A tryptophan on a helix, close to a stretch of β-strand, marks the binding site on the target, an alpha/beta fold hydrolase from Gammaproteobacteria. The binder is a 68-residue miniprotein. All structures and changes in binding described here come from computation, not from experiment.

Target sequence: MWSEIAPDQCHNIAVEGYNVVAYQFGDGEETVLCLNGGPGLPCDYLREAHSCLKLHGYRVIAFDQLGTGKSDRPDDASLWTMARYVREVETVRQALGLGKVHLLGHSWGGWLAIEVALHHPGAIRSLILENTVAICRIWCRS

Starting binder sequence: DDDDDNYLIIIVDNYEYGVWAVGIYIYSDGEEDYEILYAGDLEEAVIWARDFWDELAELLIEAKEKNQ

Structure prediction before any mutation:
């Protein structure tokens, strides 16, 4: 039951010919874009852990990385490169008009966030790397 | 791994124009601390954070192997 926190919006995003599903919580001016671990895991655990940030004025975005969750699951092994995941993140950011984001990476998603920040420095408001799934409390202190 | 009570978060944030700081939040045993460990331009800060993140990952792998 308490996994019933529904996103305020779901988005279908075209990423190089494939459909990627993104989830939005809140509509604040500051955006947290969440990049989950894996690779190969859907975003559920990470969006559930961070959706509470909408209560503190943030827009929270997470998405099912290609091949996971409700996104397309192509059978093309050449797709699973860091470079393609970086382009996927940038495409999601641009498609949703997010501007500069607080880019949050958990576990493997931390390395993805690092690569996005290096390739797209203009996209970055801050970079947040978590080794454990965090809750609202720590981020709301500042 | 017993991370449900303990967490570490690395934050790279714009401290002032052209200066980016790398800080960490550490929560352990009911204690919470924040410390700035590095400052530079954005690329320097991200590279520093990556190197620190890589070292942390290696230490976590080693700790798991010793607990086997």
């Amino acid at each position: 039951m308490w996994s019933e926190i529904a996103p305020d919006q779901c988005h279908n995003i075209a990423v190089e010919g494939y459909n990627v599903v993104a989830y939005q919580f809140g509509d604040g001016e500051e955006t947290v874009l969440c990049l989950n671990g894996g690779p190969g895991l859907p975003c559920d655990y990470l969006r559930e852990a961070h959706s509470c940030l909408k209560l503190h004025g943030y827009r929270v975005i997470a998405f099912d990385q290609l091949g996971t969750g409700k996104s397309d699951r192509p059978d093309d092994a050449s797709l699973w490169t860091m470079a393609r995941y970086v382009r996927e993140v940038e495409t999601v950011r641009q498609a949703l008009g997010l501007g500069k984001v607080h880019l949050l990476g958990h576990s493997w998603g931390g390395w993805l966030a690092i690569e996005v920040a290096l390739h797209h420095p203009g996209a970055i408001r801050s970079l947040i790397l978590e080794n454990t799934v965090a809750i609202c409390r720590i981020w709301c202190r500042s | 791994d017993d991370d449900d009570d303990n967490y570490l978060i690395i934050i790279v944030d714009n401290y002032e124009y052209g200066v980016w700081a790398v800080g960490i939040y550490i929560y352990s045993d009911g204690e919470e601390d924040y410390e700035i460990l590095y400052a530079g331009d954005l690329e320097e800060a991200v590279i520093w954070a990556r190197d620190f993140w890589d070292e942390l990952a290696e230490l976590l792998i080693e700790a798991k192997e010793k607990n086997q």

In the starting model, I10 and V12 of the binder's first strand form backbone hydrogen bonds with target L129 and L127. The binder's helix lays V46, R50 and W53 against a largely hydrophobic surface that includes target W111, I114 and L118. This sequence is the first working design.

## Design 1: I10D+I47A

With I10D+I47A, predicted binding goes down sharply. Binder I10 pairs with target L129 and packs against its side chain, while I47, in the helix, only grazes L118. The variant has no reliable modelled pose. Aspartate is a poor strand former and places charge beside a leucine, which may explain the loss, although I47A could contribute.

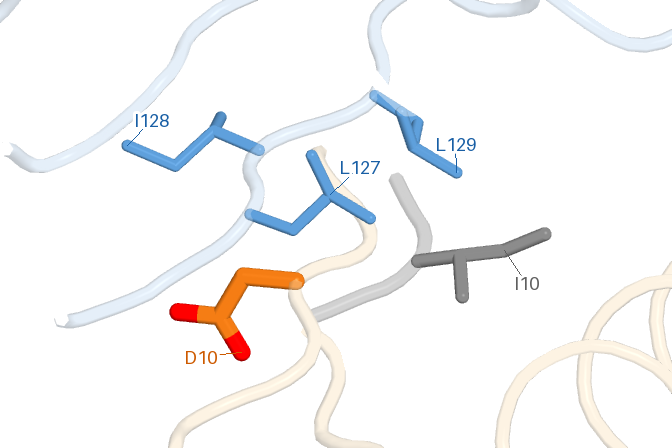
I10D beside target L127, I128 and L129, with the old side chain in gray, the new one in orange and target residues in blue. These views use one predicted model apiece and draw its polar contacts as dashes; the text follows the consensus of the predictions, so the two can differ.

## Design 2: L8K+I9D+W20I

L8K+I9D+W20I is predicted to impair binding severely. In the working design, L8 lightly touches target L129, E130 and N131, I9 rests on E130 and I138, and W20, in the second strand, lies against R125. No dependable pose emerges for the variant. Aspartate at position 9 could be repelled by E130, but the mutations cannot be separated.

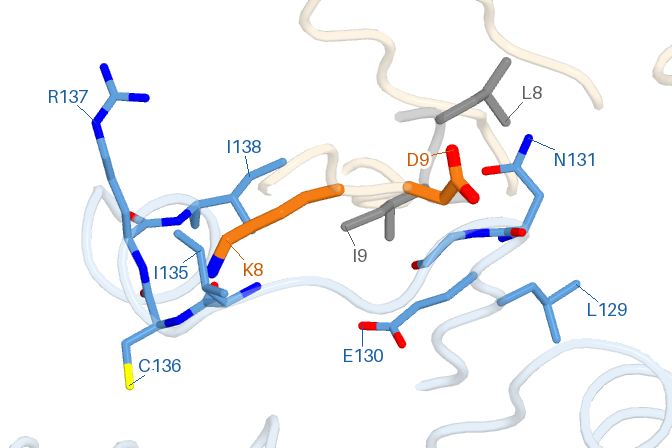
I9D and L8K, with the variant laid onto the working design's pose, near target L129, E130, N131 and I138.

## Design 3: D3T+N6D+W53Y

All told, the D3T+N6D+W53Y variant is expected to bind about as well as the working design, and it is not kept. Y53 retains the tryptophan's packing on target S107, G110, W111 and L129, gives up that on I114 and N131, and hydrogen-bonds to the backbone of S107 and E130. The polar gain may offset the smaller ring. In the N-terminal loop, T3 brushes target R137, and position 6 remains in marginal contact with T132.

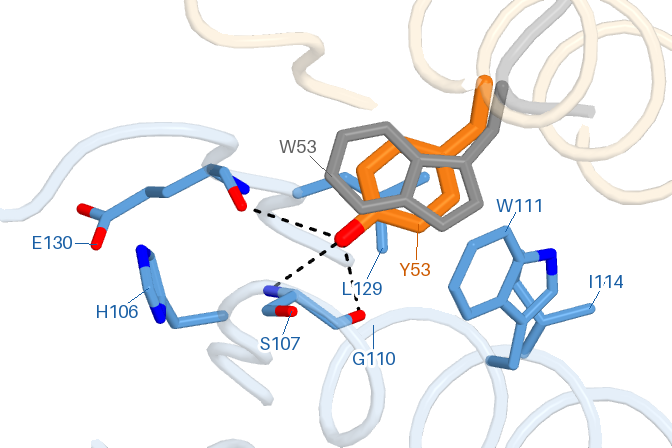
W53Y among target S107, G110, W111, I114, L129 and E130.

## Design 4: Y7E+L8K+L56E

With Y7E+L8K+L56E, computed binding stays roughly level, and the working design stands. Y7, in the first strand, packs on target T132 and I138, whereas E7 packs on T132 and A134 and forms a salt bridge with R137. K8 makes a backbone hydrogen bond to N131, and helix position 56 has no stable target contact in either form. Since L8K is tolerated here, it is unlikely to be the sole cause of the loss in design 2.

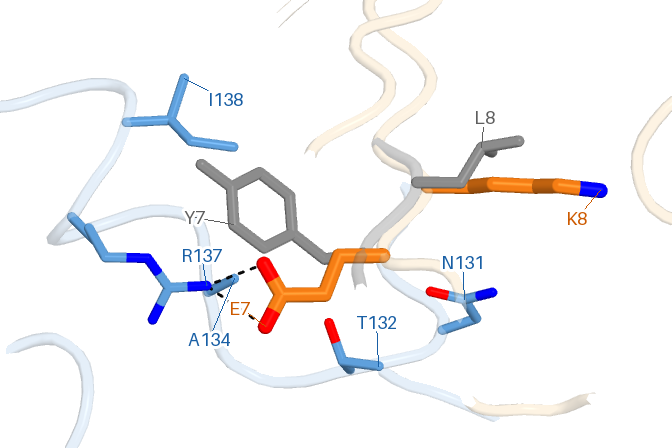
Y7E and L8K near target N131, T132, A134, R137 and I138.

## Design 5: Y7Q+W53L

Y7Q+W53L probably impairs binding, according to the model. Q7 loses the tyrosine's packing and only skims target N131, while L53 reaches just W111 and T132. The pose shifts: binder V46, I47 and R50 gain packing on target I114, L118 and W111, respectively, but D54 and A57 lose their contacts with W111. Leucine may be too small to fill the space an aromatic ring occupies, though Y7Q may share responsibility.

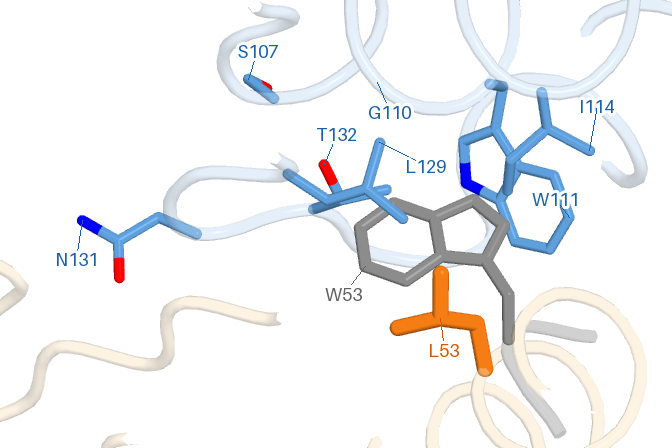
W53L near target S107, G110, W111, I114, L129 and T132.

## Design 6: K64L

The K64L variant is predicted to bind the target more weakly. Position 64 lies near the end of the binder's helix, and neither residue holds a contact with the target. The interface offers no explanation.

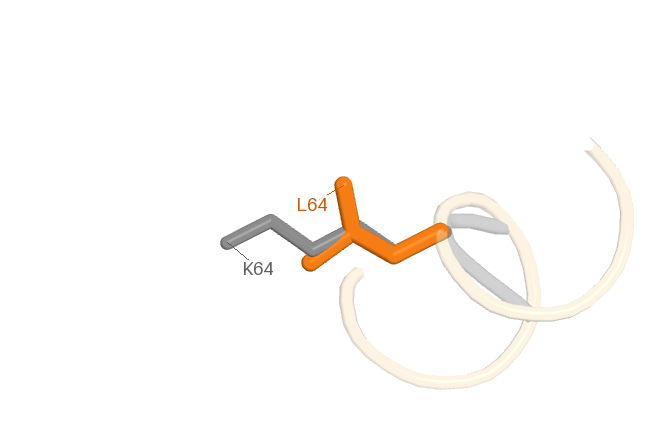
K64L, with no target residue close enough to be drawn.

## Design 7: I9T+G23D

With I9T+G23D, predicted binding goes up, and the variant becomes the working design. T9 keeps the packing on target I138 but no longer packs on E130. Position 23, in the second strand, makes no lasting target contact before or after. Binder I11 gains packing on target I128 and I135, Y7 moves from I138 to R137, and W20 leaves R125.

Threonine retains the β-branching that suits a strand and is more polar than isoleucine, so it may sit better near E130. The benefit cannot, however, be assigned to either mutation alone.

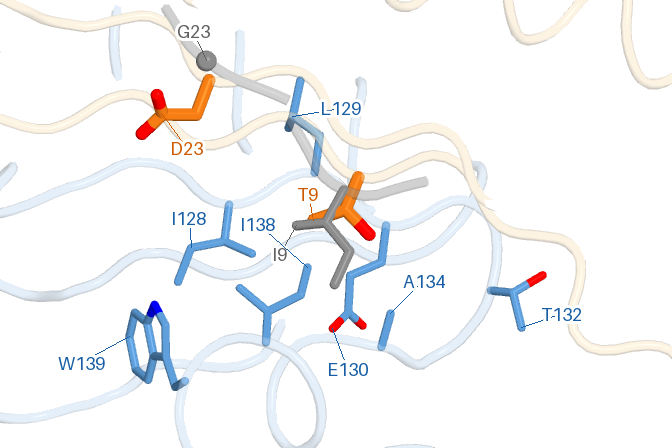
I9T and G23D, with target residues including I128, L129, E130 and I138.

## Design 8: L42F

L42F likely makes no difference to computed binding and is not adopted. L42, at the start of the helix, packs on target P121 and I124. Phenylalanine keeps both and also reaches A117, which suggests that this patch has room for a larger hydrophobic group without rewarding it.

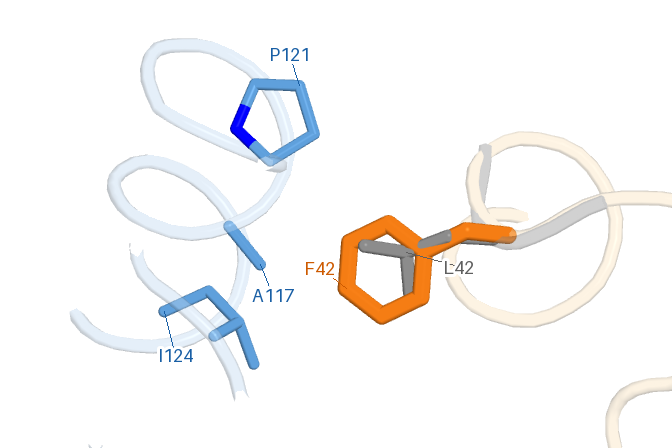
L42F against target A117, P121 and I124.

## Design 9: A57T

The A57T variant is expected to bind more strongly and replaces the working design. By this stage A57, one helical turn beyond W53, has no steady contact with the target. The larger threonine packs on target W111, and binder Y7 regains contact with I138. Closing a small gap beside the indole ring is a plausible source of the gain.

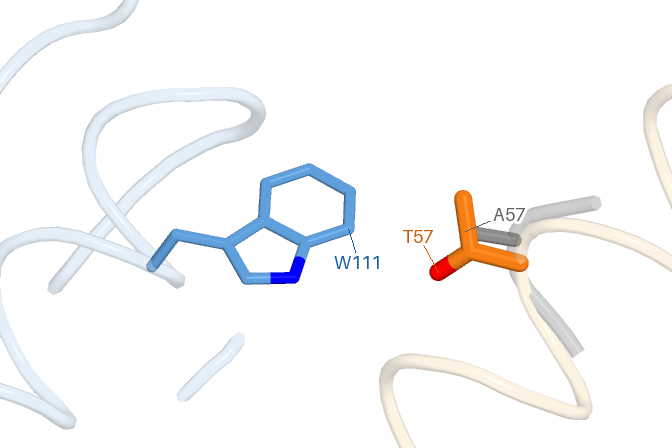
A57T beside target W111.

## Design 10: K64L

With K64L on the updated working design, modelled binding again goes down. Position 64 still makes no sustained target contact, but binder Y25 loses its packing on target I138. The repeated result suggests an indirect effect, perhaps because lysine suits this part of the helix better than a hydrophobic residue does.

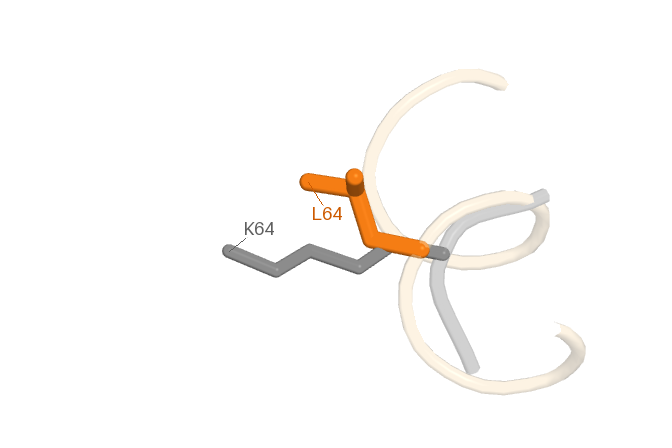
K64L, shown without target residues because none lies near enough.

## Design 11: L42F

L42F is again predicted to make no appreciable difference to binding, so leucine stays. The ring adds target A117 to the existing contacts with P121 and I124, as before. Leucine appears sufficient for this patch.

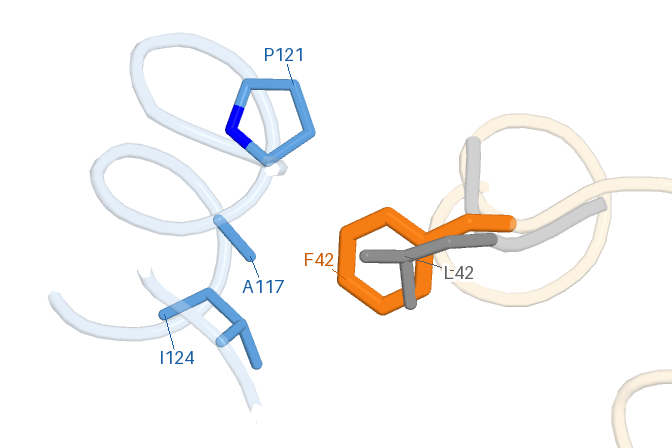
L42F next to target A117, P121 and I124.

## Design 12: D3T+N6D+W53Y

On the current background, the D3T+N6D+W53Y variant is computed to bind more strongly, and all three mutations are carried forward. Y53 hydrogen-bonds to the backbone of target S107 and E130 while packing on G110, W111 and L129. D6 turns a glancing contact with T132 into a backbone hydrogen bond, and T3 makes no stable contact. Binder V46 gains packing on I114, which the tyrosine no longer covers, and T57 gains a hydrogen bond to N131.

The same mutations are neutral in design 3, so their value appears to depend on I9T, G23D or A57T. The T57 hydrogen bond, which an alanine side chain cannot make, is one possible link.

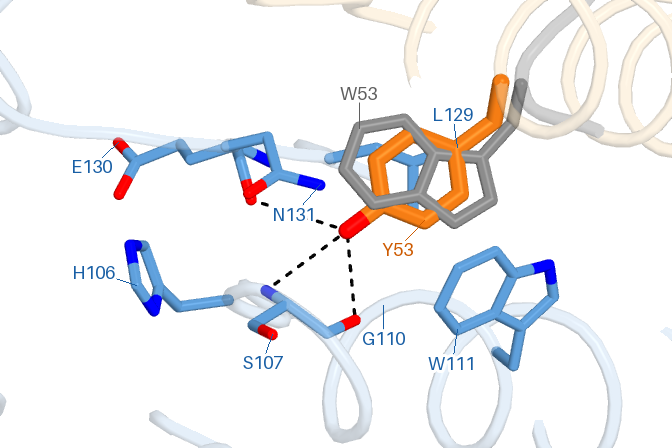
W53Y among target S107, G110, W111, L129, E130 and N131.

## Design 13: Y7F+D13N

With Y7F+D13N, predicted binding falls steeply. F7 keeps the tyrosine's packing on target A134 and adds I138, N13 rests on S126 as D13 does, and binder L8 gains packing on N131. These contacts do not account for the decline. The missing hydroxyl at position 7 or the missing charge at position 13, near target R125 in sequence, could be responsible.

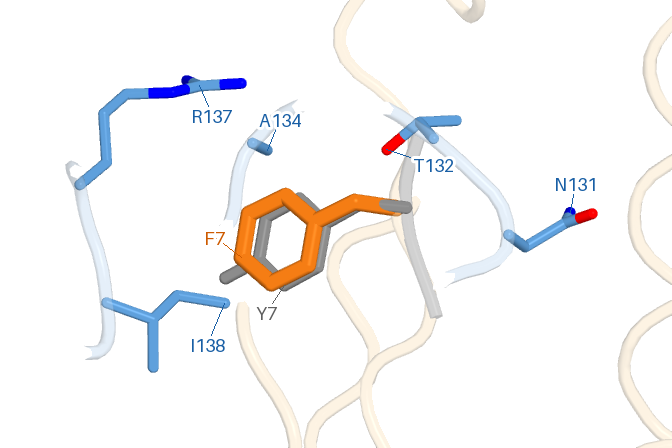
Y7F near target N131, T132, A134, R137 and I138.

## Design 14: D54A

D54A is expected to impair binding. D54, in the binder's helix, hydrogen-bonds to target W111, and alanine can only pack against it. Binder R50 also settles on W111, but the bond from T57 to N131 disappears. This single mutation suggests that the indole is better served by a hydrogen-bond acceptor here than by extra nonpolar contact.

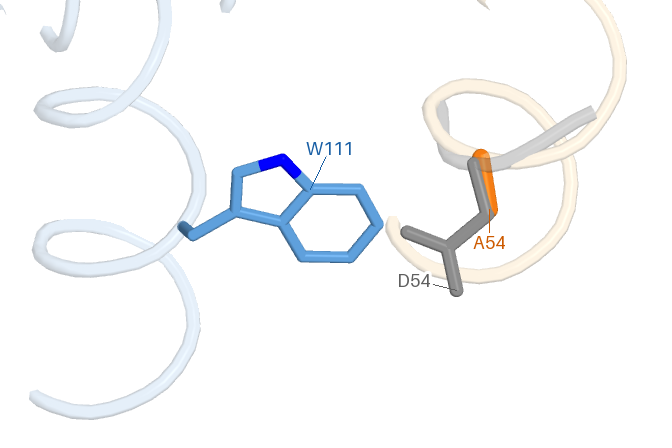
D54A beside target W111.

## Design 15: D54A+I61K

Overall, the D54A+I61K variant binds more weakly in the prediction. Position 54 again trades its hydrogen bond to target W111 for packing, and T57 again loses its bond to N131. Position 61, further along the helix, has no persistent target contact with either residue. D54A is enough to explain the result, and I61K does not rescue it.

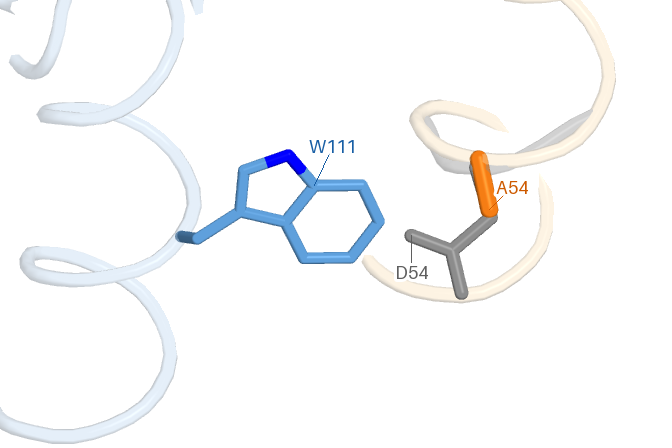
D54A next to target W111.

## Design 16: E43R

With E43R, computed binding drops markedly. E43, early in the helix, makes only slight contact with target L118, whereas arginine packs against it. Binder W20 and Y53 gain packing on R125 and N131, but L42 loses I124 and V46 loses I114. The long, positively charged side chain may disturb the seating of the helix on the hydrophobic surface.

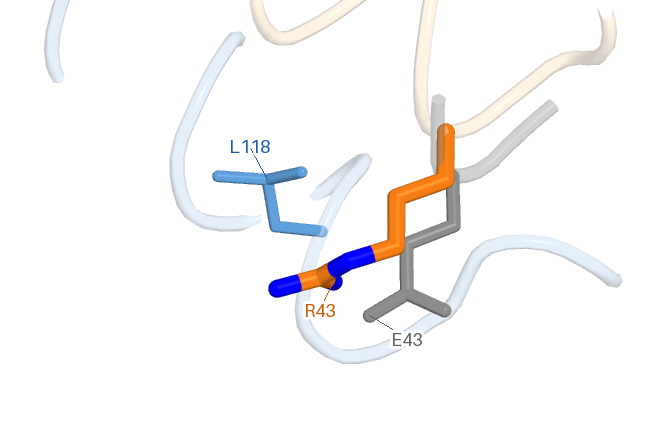
E43R beside target L118.

## Design 17: Y7K+D41S

Y7K+D41S probably impairs binding in the model. K7 packs on target T132 in place of the tyrosine's contact with A134, and loop position 41 holds no target contact in either form. Lysine may be unfavorable near target R137, which pairs with glutamate in design 4. Losing an aspartate just before the binder's helix could also matter.

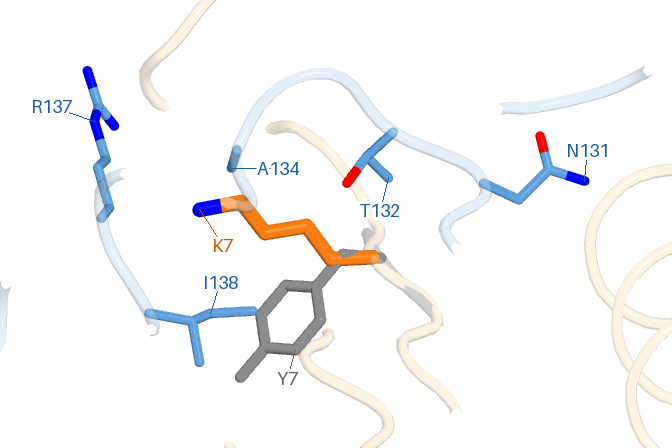
Y7K near target N131, T132, A134, R137 and I138.

## Design 18: D5P+Y7F+Y53P

All told, the D5P+Y7F+Y53P variant is predicted to bind far more weakly. In the working design, D5 grazes target R137, Y7 packs on A134, and Y53 supplies both ring packing and hydrogen bonds to S107 and E130. The variant cannot be placed on the target with confidence. Proline at position 53 removes the ring and hydroxyl and tends to break a helix, making it a likely cause, although Y7F also features in the large loss of design 13.

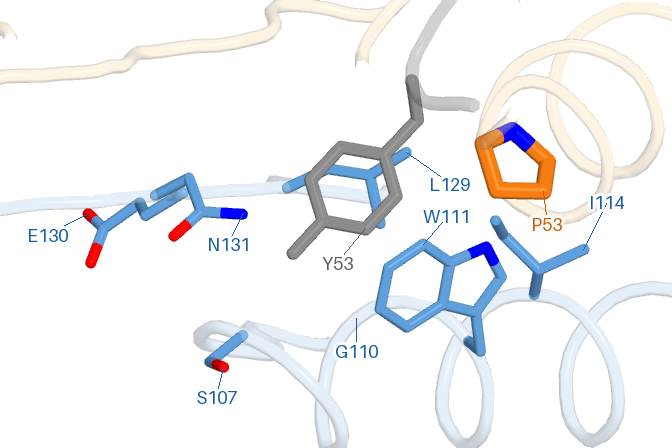
Y53P, with the variant laid onto the working design's pose, near target S107, G110, W111, L129 and E130.

## Final design

The best design overall is design 12, which carries D3T+N6D+I9T+G23D+W53Y+A57T. Its predicted binding is much stronger than that of the starting sequence, and its interface is modelled with confidence.

Final binder sequence: DDTDDDYLTIIVDNYEYGVWAVDIYIYSDGEEDYEILYAGDLEEAVIWARDFYDELTELLIEAKEKNQ

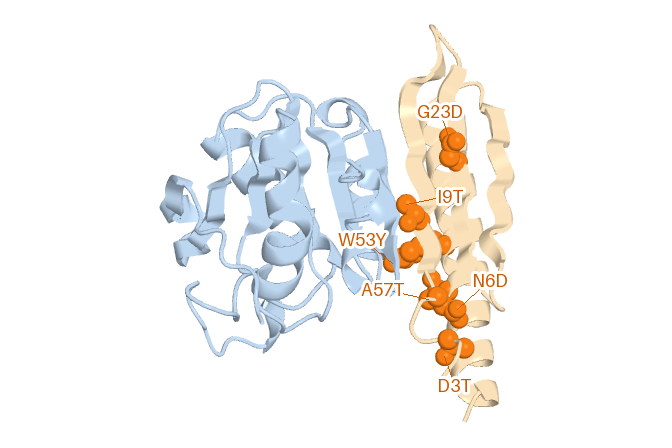
The whole final complex, with the target in pale blue, the binder in pale orange and side chains that differ from the start as orange spheres.

## What the target favors

The predictions favor a binder that pairs a strand with the target's strand and covers the neighboring surface with a helix. Binder L8, I10 and V12 form backbone hydrogen bonds with target N131, L129 and L127, and D6 extends the contact to T132. The favored strand has hydrophobic, β-branched residues at positions 10 to 12 and threonine at position 9.

On the helix, L42 and V46 supply hydrophobic packing across target I114, A117, L118, P121 and I124, with no computed benefit from phenylalanine at position 42. Around target W111, the models prefer packing combined with hydrogen bonding: an aromatic residue at position 53, tyrosine in the best design, an acceptor such as aspartate at 54, and threonine at 57.

The predictions disfavor alanine at position 54, arginine at 43 and leucine at 64, each tested alone. Evidence from combined mutations also argues, less firmly, against aspartate at position 9 or 10, leucine or proline at 53, and phenylalanine, glutamine or lysine in place of Y7.